The binder covers a mostly helical surface of the molybdopterin synthase sulfur carrier subunit from a Thermoproteota archaeon, where a phenylalanine and a tyrosine lie among glutamates and arginines.

Target sequence: MMKVKVKFFSVLRDAAGVKEALVELRDGAKVSELLEELYFRWPKLRDERDVIVLVNGKPSSSLELKEGDEVALIPPVSGG

Starting antibody Fv: VH: QVQLVQSGAEVKKPGASVKVSCKASGYTFTTYYLSWVRQAPGQGLEWMGVIFTPDDTRYAQKLQGRVTMTTDTSTSTAYMELRSLRSDDTAVYYCARLPTGDSNVWGQGTTVTVSS VL: DIQMTQSPSSLSASVGDRVTITCRASEDIEDFVSWYQQKPGKAPKLLIYAADSLQTGVPSRFSGSGSGTDFTLTISSLQPEDFATYYCQQRTNQITFGQGTKLEIK

Predicted complex (target, then binder):
């Protein structure tokens, strides 16, 4: 098991009710597995389509996550 | 290492209630969702609901109003209570961690028989 | 609720056959699908998660594919121990199982 830190931005903070969370995943989990866990935990996150995912500040598509990675979820239209 | 151990078989009459326990070990109990899934004889798997905290407990729509899921974190034990039992509630009841990968663990199942 | 329609309901096959079981979700669920094997009197056993990821300890003859709404479990060369019932499962905001596919020896 490994832990990643997830940060929510803009309207996604309201959907999650928190600014950030620690999430446990299997070692070597992909970003899609993290998203599945996040959407199960905070279903309102799925109301926002096309969420941008950054892993340690870089755009993600299919990266394998590592212990201590920092994952940012950002809506495609920046909130003000 | 990670184990979910359930309480023993139960026989109930229609209209009664049943409470099944699920004792967890080998992991930090408060960090995972725990689902309850049942299976009637010869039938498929039916998800009943999930508990994380009292404030994050969700039930399948079919069972809303008849089921209550609780936890006792001091004993790492989850409970599922099903009220107003009917004969079609006869099933094997499982507790399970249903995340992906090696986080997926099932209890051994608890047979509940509802007969008049 | 998201419905998972599993096909076929039952299947007869011989050892060595290639077997394909499908699930269709009632809406786009990305790759949030798992596949389970269940033998009589036992709890289900996870085979595949995230649509195509093989669970540790599961033989490589099992594979999964699909995304969106259509998903497939394949057994490339059926073995005697593979006769069981198979379920797909989605996990979004709730959890839904397919109705199952009973795989029997021909």

Numbering runs sequentially along each chain, and three-letter residues without a chain label belong to the target. All structures and binding outcomes here are computed, not measured. Each round mutates the template, the best design so far.

## Round 1

Heavy-chain Arg58 hydrogen-bonds to the target's Phe40 backbone, heavy-chain Ser103 grazes Met1, and light-chain Ile29 grazes Arg46. What follows from mutating heavy-chain arginine 58 to isoleucine and serine 103 to tryptophan, with light-chain isoleucine 29 to glutamate?

Prediction: The variant ranks far lower and cannot be placed reliably on the target. Isoleucine's side chain cannot donate a hydrogen bond, which may contribute.

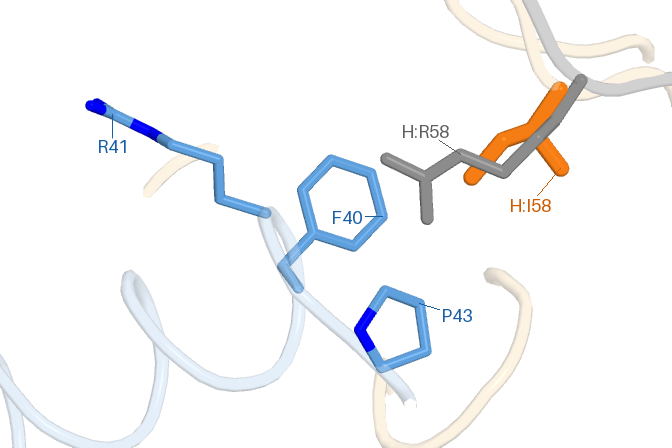
Heavy-chain arginine 58 to isoleucine, overlaid on the template's pose, with the old side chain gray, the new orange, and target Phe40, Arg41 and Pro43 blue. Only one of the repeated predictions is pictured each time, with dashes for its possible hydrogen bonds; the description keeps to bonds found in a majority of the models.

## Round 2

Heavy-chain Tyr33 and light-chain Ile95 pack against Phe40, whose backbone heavy-chain Arg58 holds. How does the site take heavy-chain tyrosine 33 to phenylalanine and arginine 58 to tryptophan, plus light-chain isoleucine 95 to tyrosine?

Prediction: It ranks far lower, with no dependable pose. The added rings may crowd Phe40 while displacing the backbone bond.

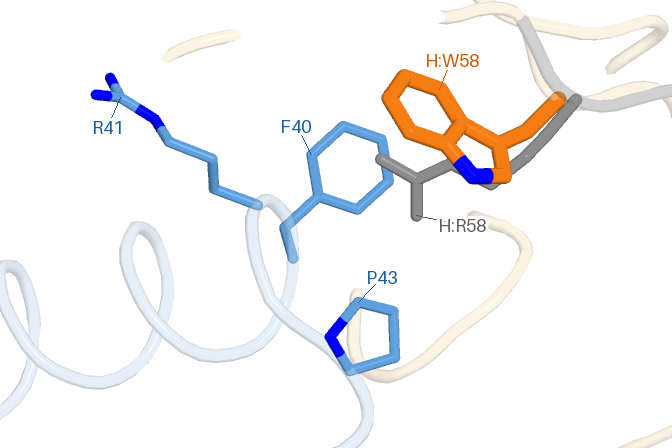
Heavy-chain arginine 58 to tryptophan, overlaid near Phe40, Arg41 and Pro43.

## Round 3

Heavy-chain Tyr33 lies against Phe40 and Arg41. Light-chain Glu30 forms a salt bridge with Arg46, while light-chain Asp31 and Gln94 skim Ser32 and Phe40, respectively. What comes of heavy-chain tyrosine 33 to aspartate, with light-chain glutamate 30 to isoleucine, aspartate 31 to isoleucine and glutamine 94 to proline?

Prediction: The design ranks far lower and its placement is uncertain. Losing the salt bridge, or constraining a loop with proline, could be responsible.

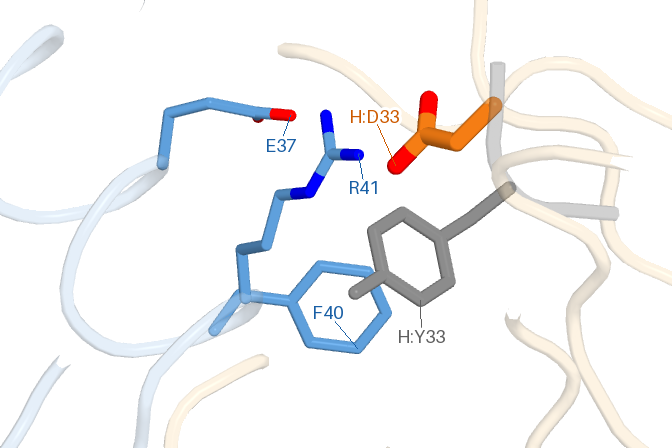
Heavy-chain tyrosine 33 to aspartate, beside Glu37, Phe40 and Arg41.

## Round 4

In CDR-H3, heavy-chain Thr100 brushes Glu33 and Glu36, and heavy-chain Ser103 brushes Met1. What if heavy-chain threonine 100 to leucine and serine 103 to threonine accompany arginine 58 to valine, at the Phe40 backbone contact?

Prediction: This combination ranks far lower, without a trustworthy pose. Valine cannot replace arginine's hydrogen bond, and leucine probably suits the acidic patch poorly.

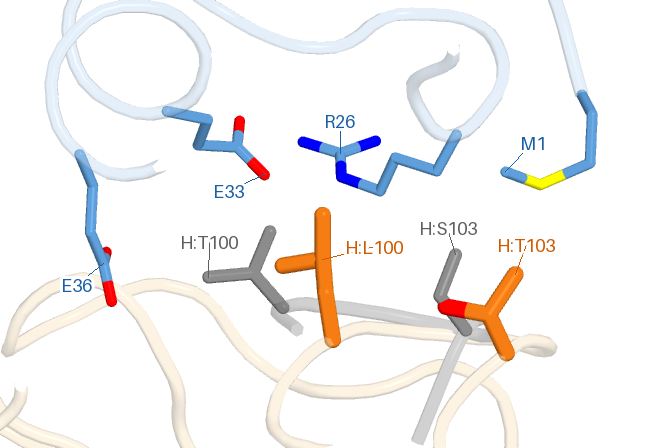
Heavy-chain threonine 100 to leucine and serine 103 to threonine, overlaid near Met1, Arg26, Glu33 and Glu36.

## Round 5

Heavy-chain Tyr33 rests against Phe40 and Arg41. More faintly, heavy-chain Pro99 touches Glu37, heavy-chain Thr100 touches Glu33 and Glu36, and light-chain Gln94 touches Phe40. What happens with heavy-chain tyrosine 33 to aspartate, proline 99 to glycine and threonine 100 to serine, plus light-chain glutamine 94 to threonine?

Prediction: The variant ranks far higher, and all four mutations enter the template. Heavy-chain Ser100 hydrogen-bonds to Glu33, heavy-chain Tyr32 leaves Met1 to bond with Glu37, and heavy-chain Phe52 gains packing against Phe40. Heavy-chain Asp33 still meets Phe40, though close to the like-charged Glu37, and light-chain Asp28 loses its backbone bond to Arg46.

Smaller side chains and a more flexible CDR-H3 may let neighbouring residues settle against the helix, where hydroxyls make good partners for glutamates. No single mutation can take the credit.

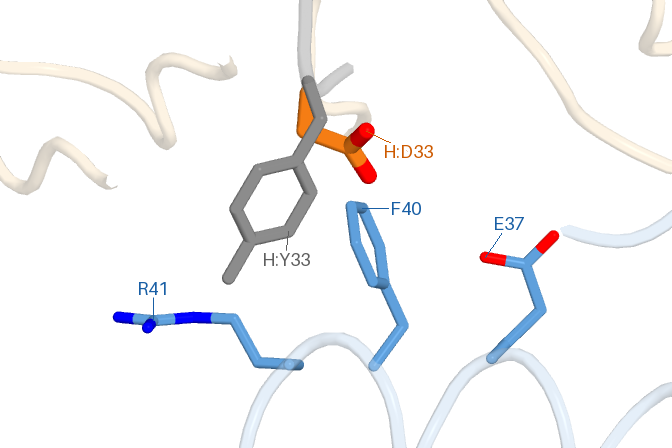
Heavy-chain tyrosine 33 to aspartate, beside Glu37, Phe40 and Arg41.

## Round 6

Heavy-chain Thr31 hydrogen-bonds to Glu24, heavy-chain Asp33 and Ser103 pack against Phe40 and Met1 respectively, and light-chain Thr92 skims Tyr39, Phe40 and Arg46. Where do heavy-chain threonine 31 to glutamate, aspartate 33 to glutamine and serine 103 to aspartate, with light-chain threonine 92 to serine, lead?

Prediction: The result ranks far lower. Yet heavy-chain Glu31 pairs with Lys3, heavy-chain Gln33 bonds to Glu37, heavy-chain Asp103 to the Arg26 backbone, and light-chain Ser92 to Arg46. The new carboxylates sit near Glu24 and Glu37, and heavy-chain Ser100 loses its Glu33 packing. Those costs may outweigh the added bonds.

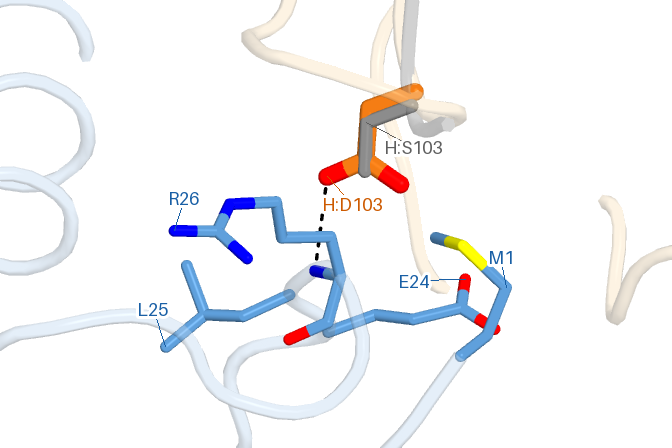
Heavy-chain serine 103 to aspartate, beside Met1, Glu24, Leu25 and Arg26.

## Round 7

Heavy-chain Arg58 contacts the Phe40 backbone and Pro43, heavy-chain Ser100 bonds to Glu33, and light-chain Asp31 grazes Ser32. What about heavy-chain arginine 58 to tyrosine and serine 100 to arginine, with light-chain aspartate 31 to leucine?

Prediction: It ranks far lower, and no reliable complex emerges. Arginine complements Glu33 in charge but may not fit where serine does, and the Phe40 backbone bond is probably lost.

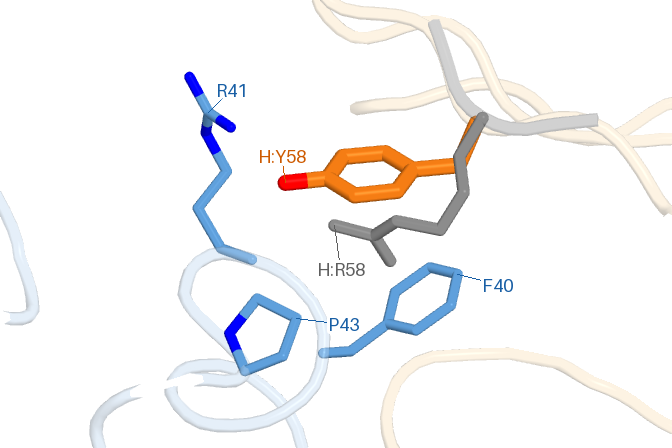
Heavy-chain arginine 58 to tyrosine, overlaid near Phe40, Arg41 and Pro43.

## Round 8

Heavy-chain Asp56 pairs with Arg41, heavy-chain Gly101 grazes Arg26, and heavy-chain Ser103 meets Met1. Light-chain Tyr49, in the framework, bonds to Arg26 and lies against Glu33. What results from heavy-chain aspartate 56 to asparagine, glycine 101 to asparagine and serine 103 to threonine, plus light-chain tyrosine 49 to glutamate?

Prediction: The variant ranks about level, and the template stays. The pose changes: heavy-chain Asn56 packs against Phe40 and bonds to its backbone, while the other three make no stable contact. The new arrangement may offset the losses.

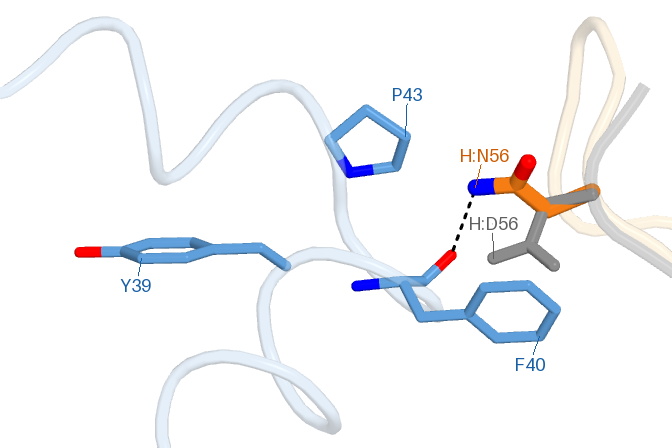
Heavy-chain aspartate 56 to asparagine near Tyr39, Phe40 and Pro43, with the template overlaid on the new pose.

## Round 9

Heavy-chain Phe52 covers Phe40 and Arg41, heavy-chain Arg58 holds the Phe40 backbone, and light-chain Phe32 covers Glu36 and Tyr39. How do heavy-chain phenylalanine 52 to histidine and arginine 58 to glutamate, with light-chain phenylalanine 32 to threonine, fare?

Prediction: Together they rank far lower, leaving the pose unresolved. These polar replacements probably give up both aromatic packing and the backbone bond.

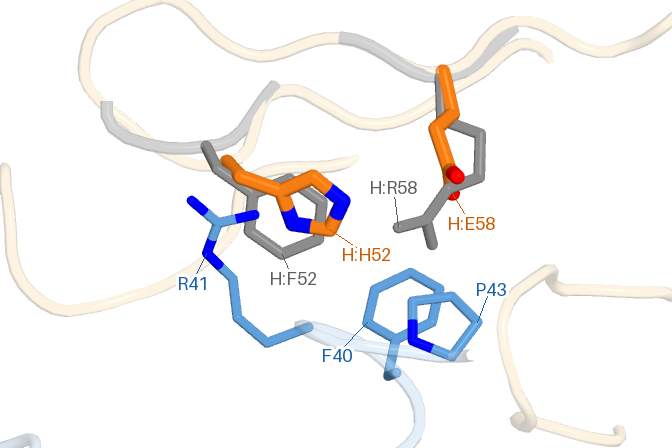
Heavy-chain phenylalanine 52 to histidine and arginine 58 to glutamate, overlaid near Phe40, Arg41 and Pro43.

## Round 10

Heavy-chain Ser100 bonds to Glu33, light-chain Glu30 pairs with Arg46, and light-chain Asn93 rests on Pro43. What is the effect of heavy-chain serine 100 to valine, with light-chain glutamate 30 to methionine and asparagine 93 to aspartate?

Prediction: The design ranks lower. Heavy-chain Val100 touches Glu33 without a hydrogen bond, light-chain Met30 lets go of Arg46, and light-chain Asp93 stays on Pro43. The lost polar interactions are the likely cost.

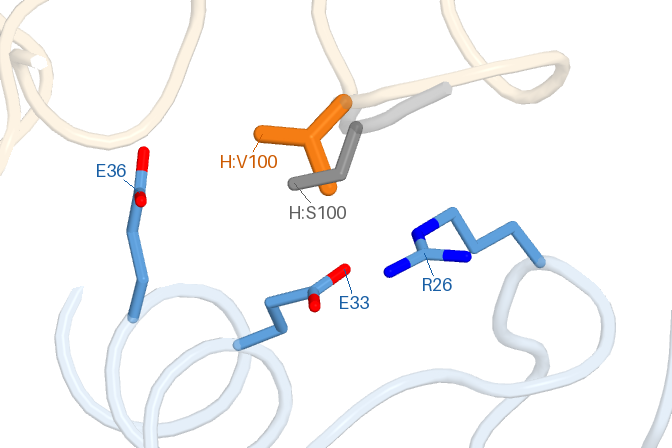
Heavy-chain serine 100 to valine, beside Arg26, Glu33 and Glu36.

## Round 11

Light-chain Arg91 forms salt bridges with Glu36 and Glu37. Like heavy-chain Phe52, it also packs against Phe40, which light-chain Thr92 only skims. What follows heavy-chain phenylalanine 52 to tryptophan, with light-chain arginine 91 to histidine and threonine 92 to aspartate?

Prediction: This set ranks far lower, with no convincing placement. Histidine, shorter and mostly neutral, is unlikely to bridge both glutamates.

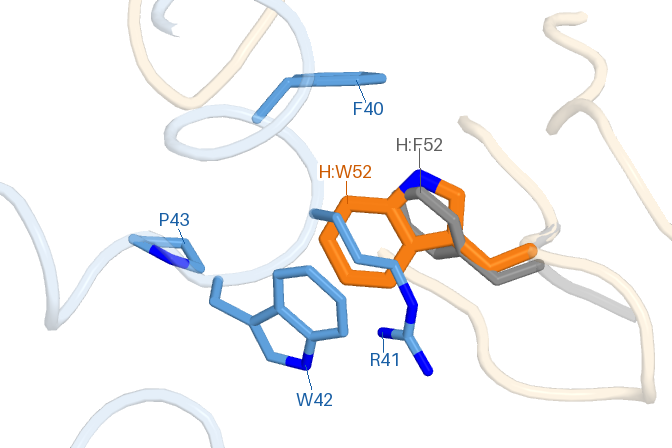
Heavy-chain phenylalanine 52 to tryptophan, overlaid near Phe40, Arg41, Trp42 and Pro43.

## Round 12

Heavy-chain Asp33 and Gly99 lie by Glu37, while light-chain Glu30 pairs with Arg46 and light-chain Thr92 brushes it. What should we expect from heavy-chain aspartate 33 to glutamine and glycine 99 to leucine, plus light-chain glutamate 30 to methionine and threonine 92 to serine?

Prediction: It ranks lower. Heavy-chain Gln33 gains a bond to Glu37, but heavy-chain Tyr32 loses its own, and the Arg46 salt bridge disappears. Leucine makes only glancing contacts and may disturb CDR-H3, since heavy-chain Ser100 no longer packs against Glu33.

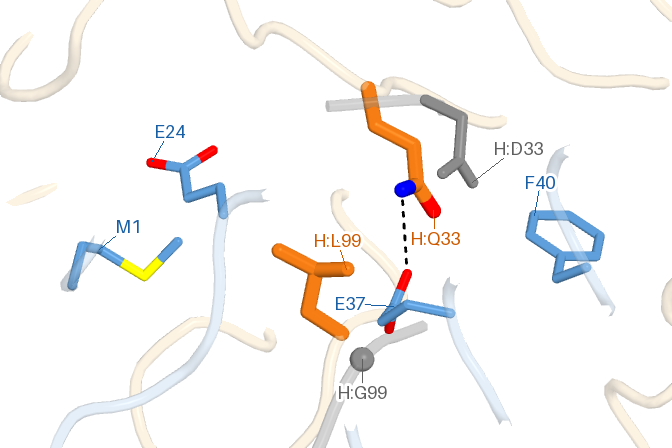
Heavy-chain aspartate 33 to glutamine and glycine 99 to leucine, beside Met1, Glu24, Glu37 and Phe40.

## Round 13

Heavy-chain Thr31 bonds to Glu24, heavy-chain Leu34 has no lasting target contact, and light-chain Ile95 meets Phe40. What comes of heavy-chain threonine 31 to aspartate and leucine 34 to isoleucine, with light-chain isoleucine 95 to valine?

Prediction: The variant ranks higher and becomes the template. Heavy-chain Asp31 forms a salt bridge with Lys3, despite nearby Glu24. Light-chain Val95 stays against Phe40, which gains heavy-chain Trp47 as a partner and loses heavy-chain Asp33. Light-chain Asp31 bonds to Ser32, and the light-chain Asp28 backbone regains Arg46.

The smaller valine may let Phe40 settle toward the framework. A Lys3 bridge also forms in round 6, so that contact alone does not guarantee a gain.

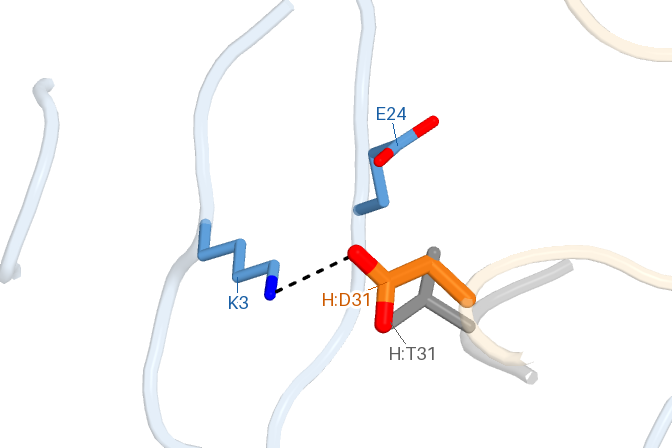
Heavy-chain threonine 31 to aspartate, beside Lys3 and Glu24.

## Round 14

Heavy-chain Asp56 and Arg58 hold Arg41 and the Phe40 backbone. Light-chain Phe32 covers Leu35, Glu36 and Tyr39, and light-chain Tyr49 bonds to Arg26. How do heavy-chain aspartate 56 to leucine and arginine 58 to lysine, with light-chain phenylalanine 32 to histidine and tyrosine 49 to arginine, compare?

Prediction: They rank far lower, and the pose is uncertain. Leucine cannot pair with Arg41, and the new arginine may repel Arg26.

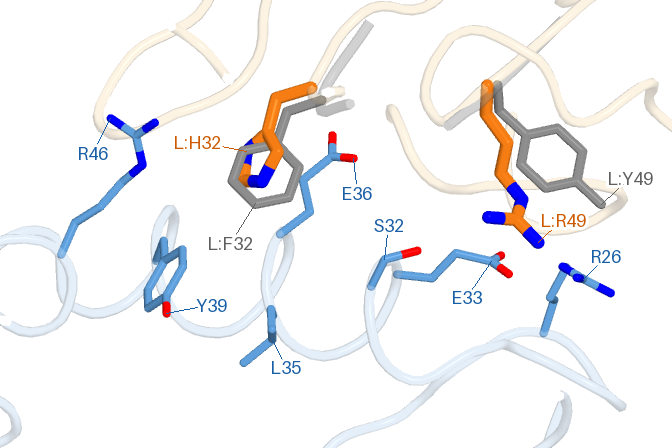
Light-chain phenylalanine 32 to histidine and tyrosine 49 to arginine, overlaid near Arg26, Glu33, Leu35, Glu36 and Tyr39.

## Round 15

Heavy-chain Phe52 and Arg58 engage Phe40, heavy-chain Gly101 grazes Arg26, and light-chain Asn93 meets Pro43. What happens with heavy-chain phenylalanine 52 to leucine, arginine 58 to valine and glycine 101 to asparagine, plus light-chain asparagine 93 to isoleucine?

Prediction: The design ranks far lower and lacks a dependable pose. Smaller aliphatic residues in CDR-H2 probably enclose Phe40 less well.

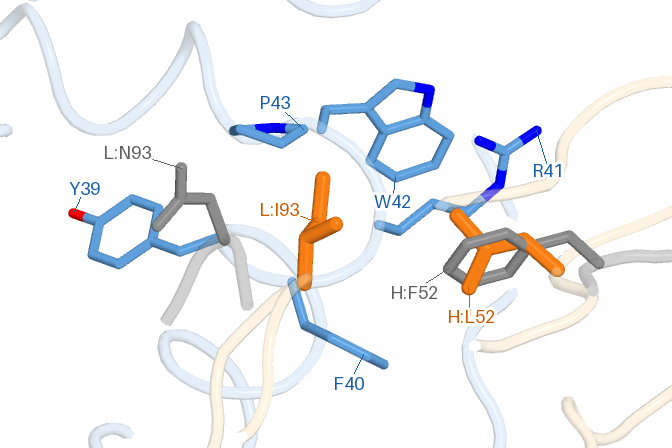
Light-chain asparagine 93 to isoleucine and heavy-chain phenylalanine 52 to leucine, overlaid near Phe40, Arg41 and Pro43.

## Round 16

Heavy-chain Asp56, Arg58 and Arg97 engage Arg41, the Phe40 backbone and Glu24, respectively, while light-chain Ser53 skims Lys30. Where do heavy-chain aspartate 56 to serine, arginine 58 to methionine and arginine 97 to glutamine, with light-chain serine 53 to aspartate, leave the design?

Prediction: It ranks far lower, without a reliable placement. Removing the partners for two salt bridges and a backbone bond likely outweighs any attraction to Lys30.

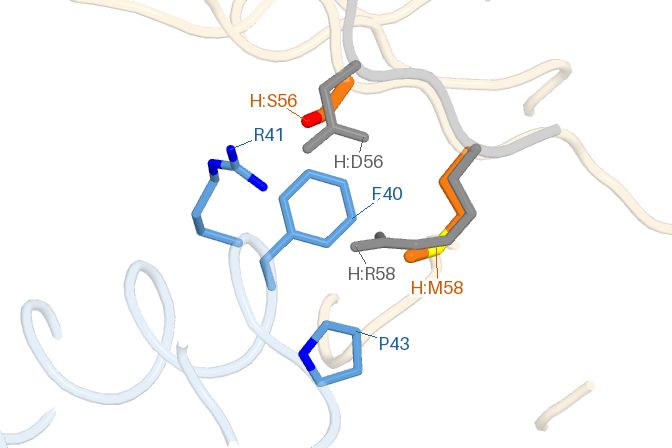
Heavy-chain arginine 58 to methionine and aspartate 56 to serine, overlaid near Phe40, Arg41 and Pro43.

## Round 17

Heavy-chain Asp31 pairs with Lys3, light-chain Glu30 with Arg46, and light-chain Arg91 with Glu36 and Glu37. What about heavy-chain aspartate 31 to serine, with light-chain glutamate 30 to glutamine and arginine 91 to alanine?

Prediction: This variant ranks far lower, with no credible complex. All three replacements are neutral, suggesting that matched charges help orient the binder.

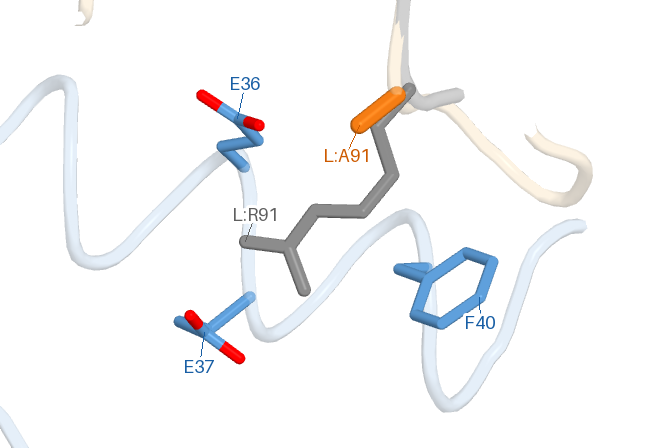
Light-chain arginine 91 to alanine, overlaid near Glu36, Glu37 and Phe40.

## Round 18

Heavy-chain Gly101 grazes Arg26, light-chain Glu30 pairs with Arg46, and light-chain Phe32 covers Tyr39, which light-chain Thr92 brushes. What results from heavy-chain glycine 101 to aspartate, with light-chain glutamate 30 to tyrosine, phenylalanine 32 to lysine and threonine 92 to methionine?

Prediction: The combination ranks far lower, its pose unresolved. CDR-L1 loses an acid and gains a base, which probably suits Arg46 poorly.

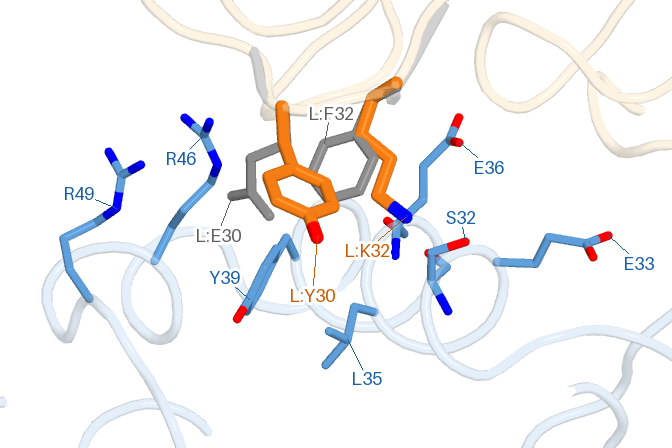
Light-chain phenylalanine 32 to lysine and glutamate 30 to tyrosine, overlaid near Leu35, Glu36, Tyr39 and Arg46.

## What the target wants

The best design is that of round 13, which also carries the round 5 mutations. It ranks far higher than the start, and its interface is predicted with confidence.

Final sequence: VH: QVQLVQSGAEVKKPGASVKVSCKASGYTFTDYDISWVRQAPGQGLEWMGVIFTPDDTRYAQKLQGRVTMTTDTSTSTAYMELRSLRSDDTAVYYCARLGSGDSNVWGQGTTVTVSS VL: DIQMTQSPSSLSASVGDRVTITCRASEDIEDFVSWYQQKPGKAPKLLIYAADSLQTGVPSRFSGSGSGTDFTLTISSLQPEDFATYYCQQRTNTVTFGQGTKLEIK

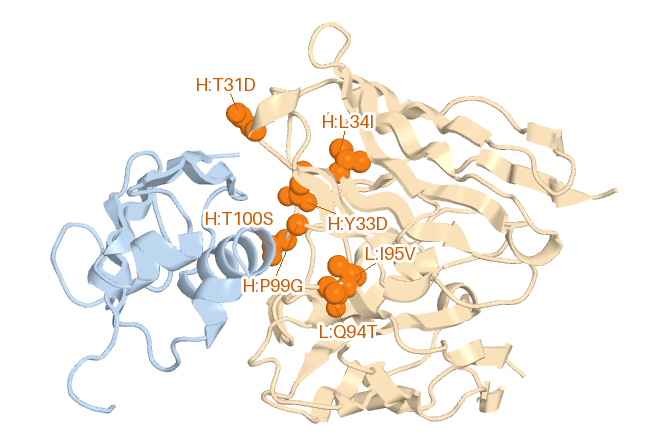
The final complex, with the target pale blue, the binder pale orange, and side chains that differ from the start as orange spheres.

The predictions favor a hydrophobic enclosure for Phe40, built from heavy-chain Trp47, Val50 and Phe52 and light-chain Val95, with light-chain Phe32 covering Leu35, Glu36 and Tyr39. Heavy-chain Arg58 supplies a hydrogen bond to the Phe40 backbone. Every variant replacing it ranks far lower, even with lysine, though always alongside other mutations.

Around this core, they favor matched charges: light-chain Arg91 for Glu36 and Glu37, light-chain Glu30 for Arg46, and heavy-chain Asp31, Asp56 and Arg97 for Lys3, Arg41 and Glu24, respectively. Small residues at heavy-chain positions 33, 99 and 100 are favored as a group, with a hydroxyl near Glu33.

For predicted binding, the changes to avoid appear to be crowding Phe40, replacing the contacting phenylalanines, enlarging heavy-chain positions 99 and 100, and neutralizing the light-chain salt bridges.